# Fitting a nanobody to a DUF985 protein

The surface this nanobody covers on its target, a bacterial DUF985 domain-containing protein, is a patchwork of loops, strands and short helical stretches, with charged side chains scattered among polar and oily ones. Every structure and binding outcome here is computed, not measured.

Target: MTKNDWITQLRLEPHPVEGGYFRRAYQSDYLCDDVPYAKTARRLMTSIFYMLTDDSPIGYLHVNHADIMHYFHAGSPLRYLIVHPDGQLQRARLGANPAAGEQLQLLVKGGCWKTAILDAGQFSLLSEAVSPGFQYSDMALITGQELQTRFPALWPELKNYTKEPHDA

Starting binder: QVQLQESGGGLVQAGGSLRLSCAASGSSFRYNSTGWYRQAPGKQRELLASIEYDGDSNYADSVKDRFTISRDNAKNTVYLQINSLKPEDTAVYYCNSYRITPGGGTRDYWGQGTQVTVSS

Modelled complex:
């Protein structure tokens, strides 16, 4: 299946914040009231399809309160850069080939910053499962200035993966 | 910088309805969580309903069959339709908007409130 076949079949839309394409695939009917960082209840779990493409190759650097499990489906591998709260940079690849060091599943724990990059090929298709369930109020982009202030040693590598937020 | 303005309150007879509006200015409102609260004299402020950017919404059990929250993202406005009003619904109604900060905390904003008074 081509890039456009996947967009049509999965009814993917441009992601309003991070870049790429997505669609909410699932959200649980049950709510959790005692999530420490939340003022309101959260779904127990949400899940999306997510797709990076040659025309939208960057999932821009952001933090989320909740844990996110990423599941590879199809296409080219993705390069992940993950910044831990202490500033340690973790490098990973999500993809179909474990012999090449690619992971089929990749956990990014809440409080870490992540970015994903499609370096080659036309697309990479994956799912993200988020628990407690995703809400836009629980995620934030980082500006280039904030990145340089907060993680100055990482600035040269990460500066091109930041995006100015509309919520500033 | 989010500024919130509630409107739509007033005096209404029991059994009546009102639509409250929370109009926001500022670029950060779009993706914030927005909640409607109320506070009667001598009582604590209580959460009634919340709504996310994508329309996902939740209600307190006490109001879920009478109140409806909705949003118009083009107008940066969140609405609370309050039906079958009772004298005990008399309160100041507030909207709140909040979101994660990059440092892991929250940043939130409150409106000034709009009075709802329900006569018997």

Residues are numbered sequentially along each chain, not by an antibody scheme. Each candidate changes only the binder and is compared with the running best, initially the starting design.

## CDR3 and the central helix

Q: Are S33R, R99Q and I100K worth making?

A: Not for binding; little difference is expected. In CDR3, K100 keeps isoleucine's backbone hydrogen bond to target S137, and Q99, like arginine, bonds to the target's M139 backbone. In CDR1, R33 gains a hydrogen bond to target T40 but sits near the target's positive R42, perhaps cancelling the benefit.

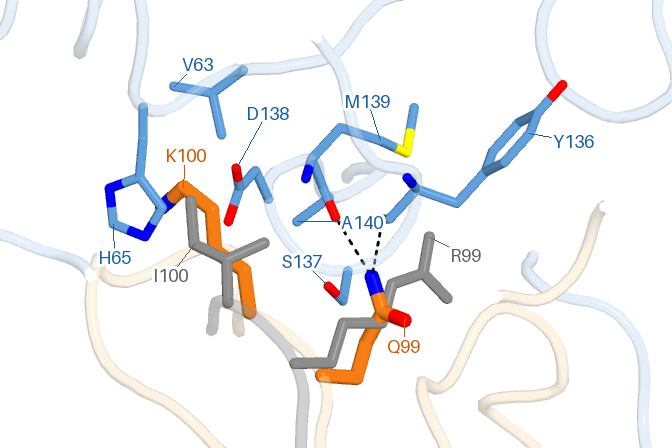
I100K and R99Q beside target H65, S137 and M139, with old side chains gray, new ones orange and target residues blue. Here and below, any dashes link polar atoms that lie close in one sampled model; the text counts only contacts that most of the models share.

Q: Do S28G, S33A and I100L reduce affinity?

A: No, they are predicted to raise it. Binder L100 keeps isoleucine's contacts and also reaches target V63 and N64, suggesting that leucine's shape fits better. Binder G28 still bonds to target D167, A33 only grazes the target, and binder E52 gains a salt bridge to target R42. The credit cannot be divided, and all three changes enter the running best.

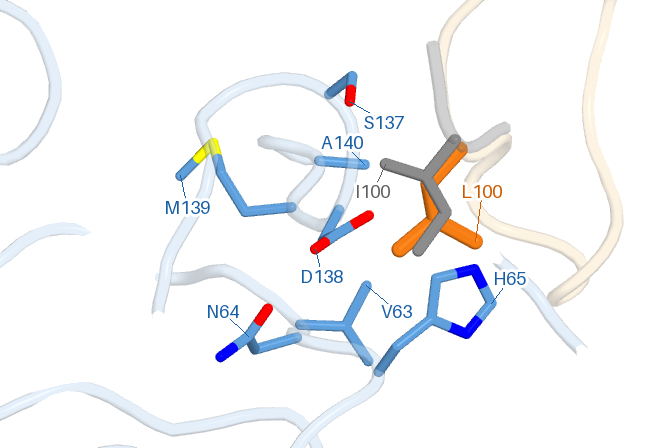
I100L among target V63, N64, H65 and M139.

## The basic patches

Q: Briefly, what do D56E, N58Y and Y98R do to binding?

A: Little, by prediction. Binder R98 still packs against target K39, now pairing like charges, and bonds to the target's Y37 backbone, while binder D108 loses its salt bridge to K39. In CDR2, E56 retains the bridge to target R43, and Y58 touches target T40 without asparagine's hydrogen bond. The running best stays.

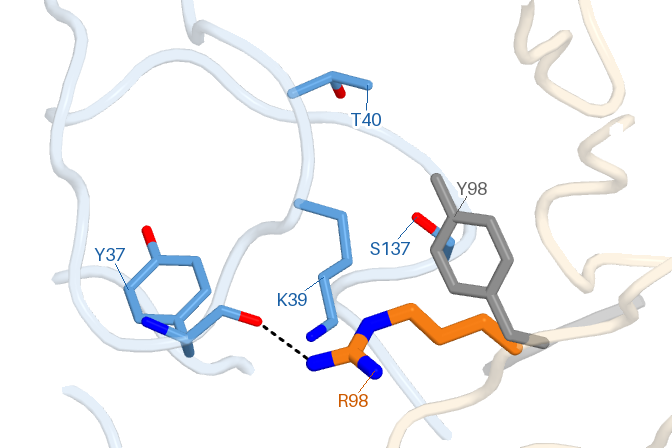
Y98R near target Y37 and K39.

Q: Is binding worse or better with G28N, A33S and Y98E?

A: Far worse, in the model. Binder E98 forms a salt bridge with target K39 but gives up tyrosine's packing against target S137. Binder N28 loses the bond to target D167, S33 makes only glancing contact, and binder E52 loses its bridge to target R42. The new charge pair apparently cannot offset such losses.

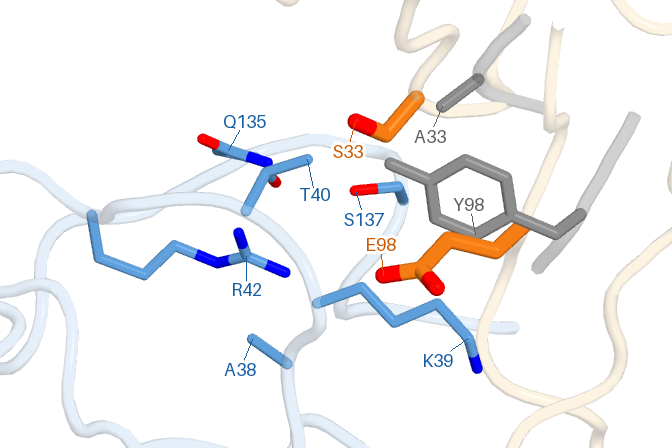
Y98E and A33S near target K39, T40 and S137.

Q: Against the running best, is the N32A, D56E and G104V candidate tighter or looser?

A: Tighter, by prediction, and it becomes the running best. Binder E56, a carbon longer than aspartate, bridges to target R24 as well as R43. Neither A32 nor V104 holds a steady contact, but binder T106 gains hydrogen bonds to target H65 and the Y37 backbone. Glutamate's reach may help, although D56E brings no predicted gain alongside N58Y and Y98R.

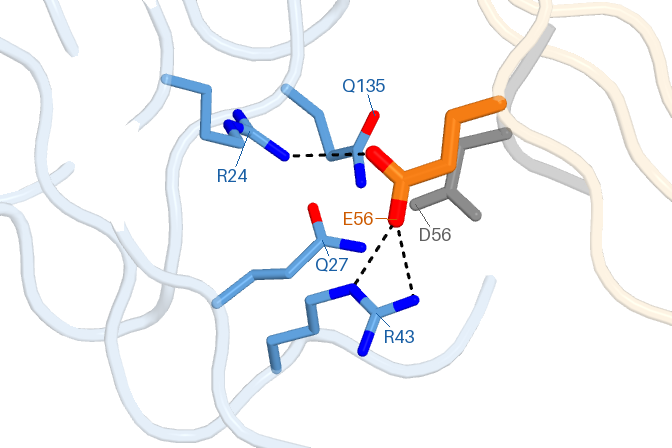
D56E beside target R24, R43 and Q135.

## The tip and flanks of CDR3

Q: What is the binding outcome of E56D, L100P and P102G?

A: Impaired binding is predicted. The shorter binder D56 loses the bridges to target R24 and R43. Proline has no backbone NH, so binder P100 cannot donate a hydrogen bond, and the link to target S137 disappears. Binder G102 surrenders packing against target W113, A140 and E146. Any of these could contribute.

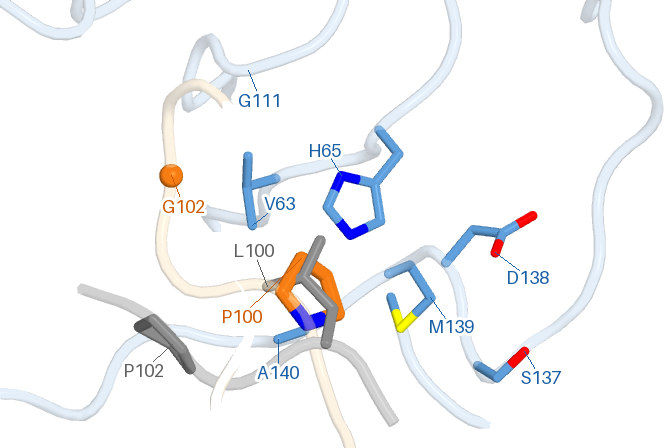
L100P and P102G near target V63, H65, S137 and A140.

Q: Would S50R, N58S and T106V be worthwhile?

A: Probably not; binding is predicted to fall sharply. Valine resembles threonine without the hydroxyl, and binder V106 loses the bonds to target Y37 and H65. Binder R50 adds hydrogen bonds to target T40 and Q135, but binder E56 loses its own to Q135. S58 has no lasting contact.

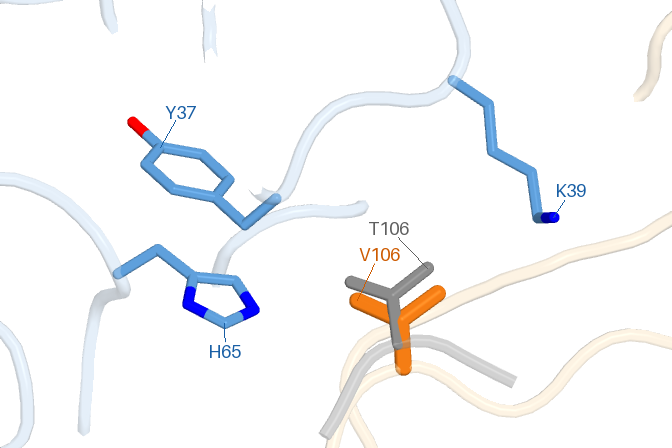
T106V beside target Y37, K39 and H65.

Q: Do R30I, S50R and T106I lower affinity?

A: Yes, the computed drop is large. Binder I30 trades a salt bridge with target E164 for packing against P165. Binder I106 rests on target K39 without threonine's hydrogen bonds, and binder R50 approaches the like-charged target R42. Both this candidate and the previous one pair S50R with losing T106, so neither change can be blamed alone.

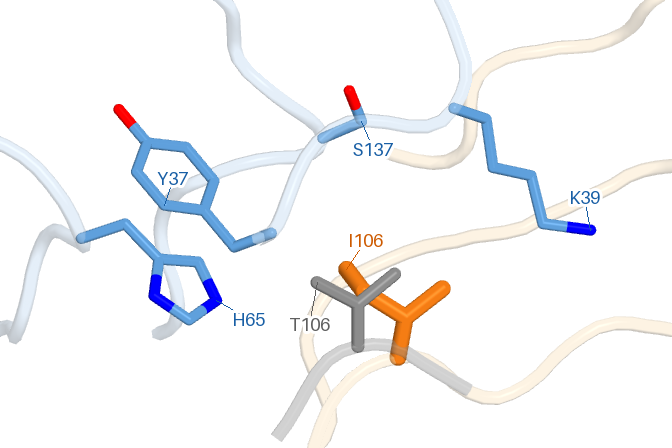
T106I beside target Y37, K39 and H65.

Q: In short, how do G28F, Y98D and P102G affect binding?

A: No real effect is expected, though the binder shifts position. Its F28 loses the backbone bond to target A168, while its D98 swaps tyrosine's contacts for a salt bridge to target K39. Binder G102 replaces proline's packing with a backbone bond to target W113. These trades may balance, and the running best stands.

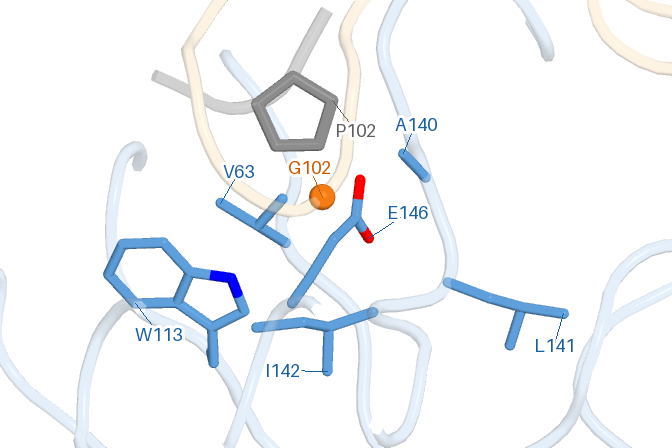
P102G near target W113, A140 and E146.

## CDR1 and CDR2 around the helix

Q: Does binding get worse or better with E52S, N58I and R99N?

A: Much worse, by prediction. Binder E52 lies against target Q135 and hydrogen-bonds to S137; serine seems too short for either job. Binder I58 picks up packing against target A41, and position 99 remains marginal. Losing the glutamate is a plausible cause, though not an isolated one.

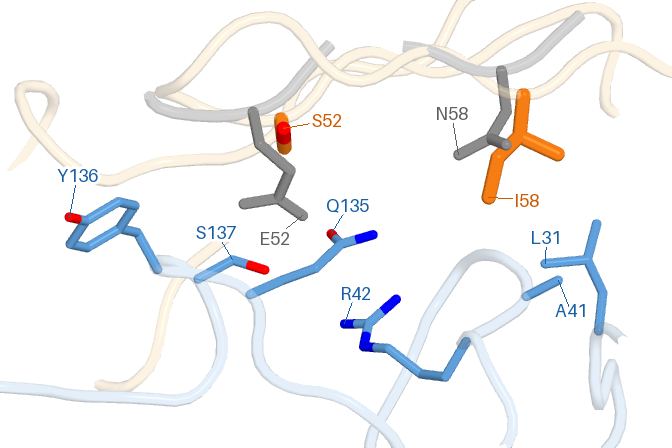
E52S and N58I near target A41, Q135 and S137.

Q: Do Y31F, Y53G and P102D make a tighter or looser binder than the running best?

A: Looser, in the model. Binder F31 keeps target V17 and adds M139, L141 and P165. However, binder G53 lacks the ring that lay against target Y136, and D102 exchanges proline's packing for a backbone bond to target R150. The lost packing may outweigh the new.

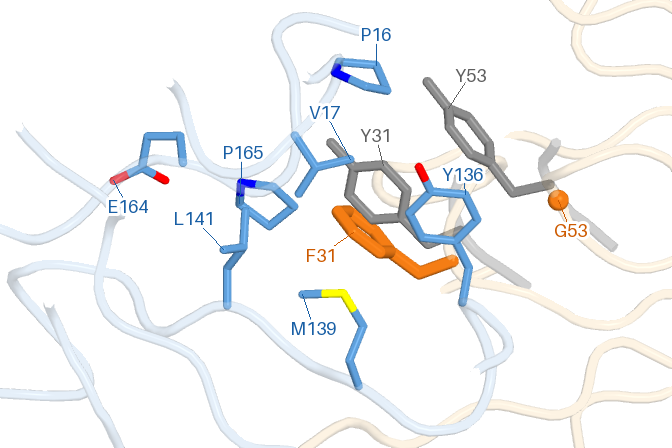
Y31F and Y53G near target V17, Y136 and M139.

Q: How would you characterise binding with Y31M, Y98L and T106I?

A: Severely impaired, by prediction. The changes replace binder tyrosines touching target V17 and K39, plus the threonine bonded to target H65. The model cannot place this candidate reliably, so its contacts offer no explanation.

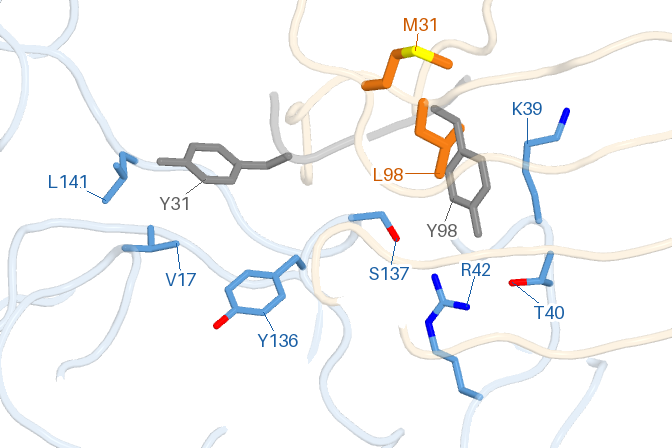
Y98L and Y31M, laid onto the running best's pose, near target V17, K39 and S137.

Q: Is there a case for E52F, E56G and L100V?

A: Probably not; a steep fall in binding is predicted. Binder F52 cannot make glutamate's hydrogen bonds to target S137, and G56 abandons the bridges to target R24 and R43. Binder V100 keeps its backbone bond but leaves target V63, D138 and M139. The whole pose moves too, blurring individual effects.

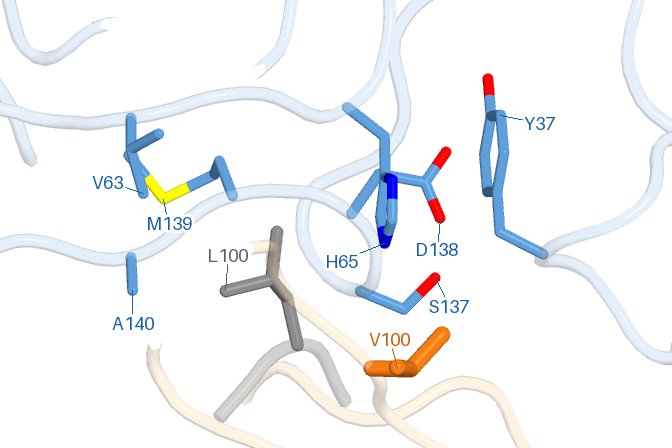
L100V among target Y37, V63, H65 and S137.

## The rim of the interface

Q: Do Y98V, G105K and R107E weaken affinity?

A: No, predicted affinity stays about level, and the running best is kept. Binder V98 still touches target K39, though tyrosine's contacts with target T40 and S137 go. Binder positions 105 and 107 have no steady partner before or after, which may explain why new charges are tolerated.

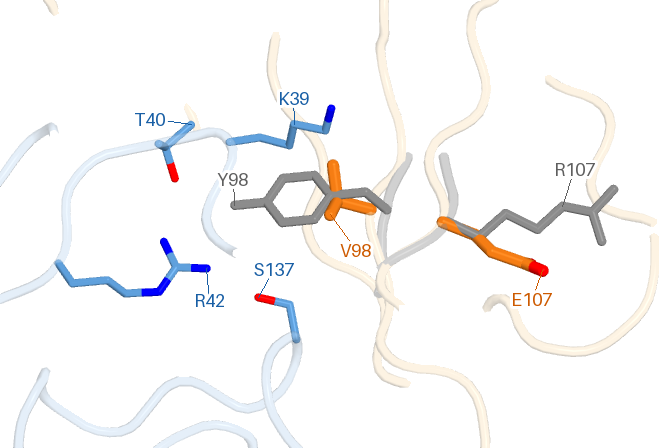
Y98V and R107E with target K39, T40 and S137.

Q: Briefly, what do R30H, D54R and G103R mean for binding?

A: They are predicted to impair it greatly. Binder R54 still touches target Y136 but puts a positive charge beside target R24, which loses its salt bridge to binder E56. Repulsion is a reasonable suspect. Binder H30 also gives up the bridge to target E164, and R103 finds no stable partner.

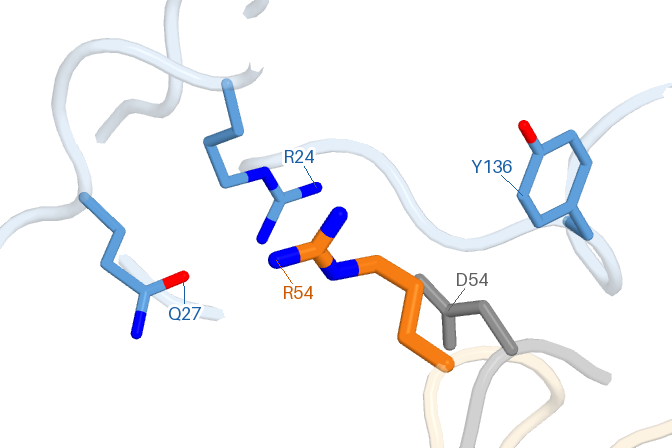
D54R beside target R24, Q27 and Y136.

Q: Is binding worse or better with G28K, Y31Q and Y53H?

A: Worse, as computed. Binder K28 loses the backbone bond to target A168, while Q31 leaves target V17 for Y136 and the S137 backbone. Binder H53 preserves packing against target Y136. With contacts both gained and lost, the cause is unclear.

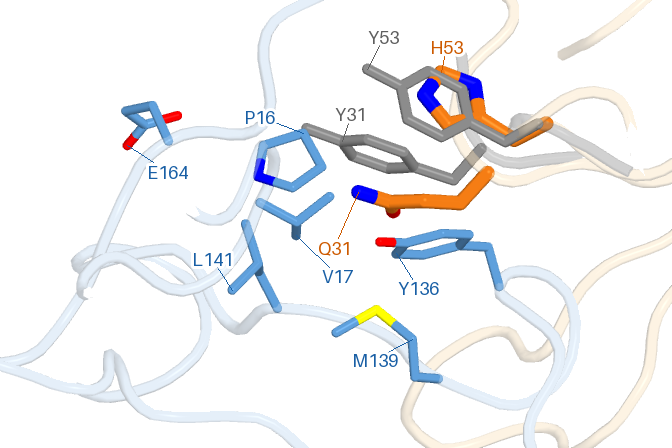
Y31Q and Y53H near target V17 and Y136.

## The whole interface

The overall best is the N32A, D56E and G104V candidate, which also inherits S28G, S33A and I100L. It is predicted to bind far better than the start, and its interface is modelled with confidence.

Final binder: QVQLQESGGGLVQAGGSLRLSCAASGSGFRYAATGWYRQAPGKQRELLASIEYDGESNYADSVKDRFTISRDNAKNTVYLQINSLKPEDTAVYYCNSYRLTPGVGTRDYWGQGTQVTVSS

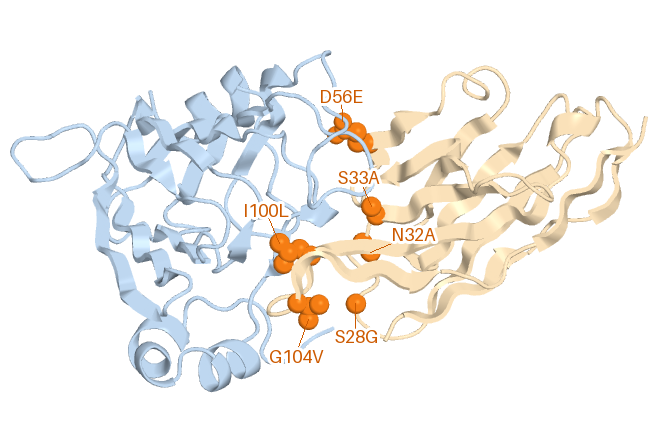
The final complex, with the target pale blue, the binder pale orange and side chains that differ from the start as orange spheres.

Because the changes come in groups, what this target wants is an inference. At the centre, the predictions favor a leucine at binder position 100, packed against target V63, H65, D138 and M139, with its backbone bonded to S137. They favor an acidic CDR2, with E52 bonding to target S137, E56 reaching target R24 and R43, and D54 beside a ring at position 53, both against target Y136.

Around that core, they favor binder T106 for hydrogen bonds to target Y37 and H65, binder R30 opposite target E164, and binder Y31 against target V17. Binder D108 pairs with target K39, while binder positions 28, 98 and 102 tolerate replacement in some combinations only. The predictions disfavor candidates that put arginine at binder position 50 or 54, shorten the CDR2 glutamates, make position 106 purely hydrophobic, or place proline or valine at position 100.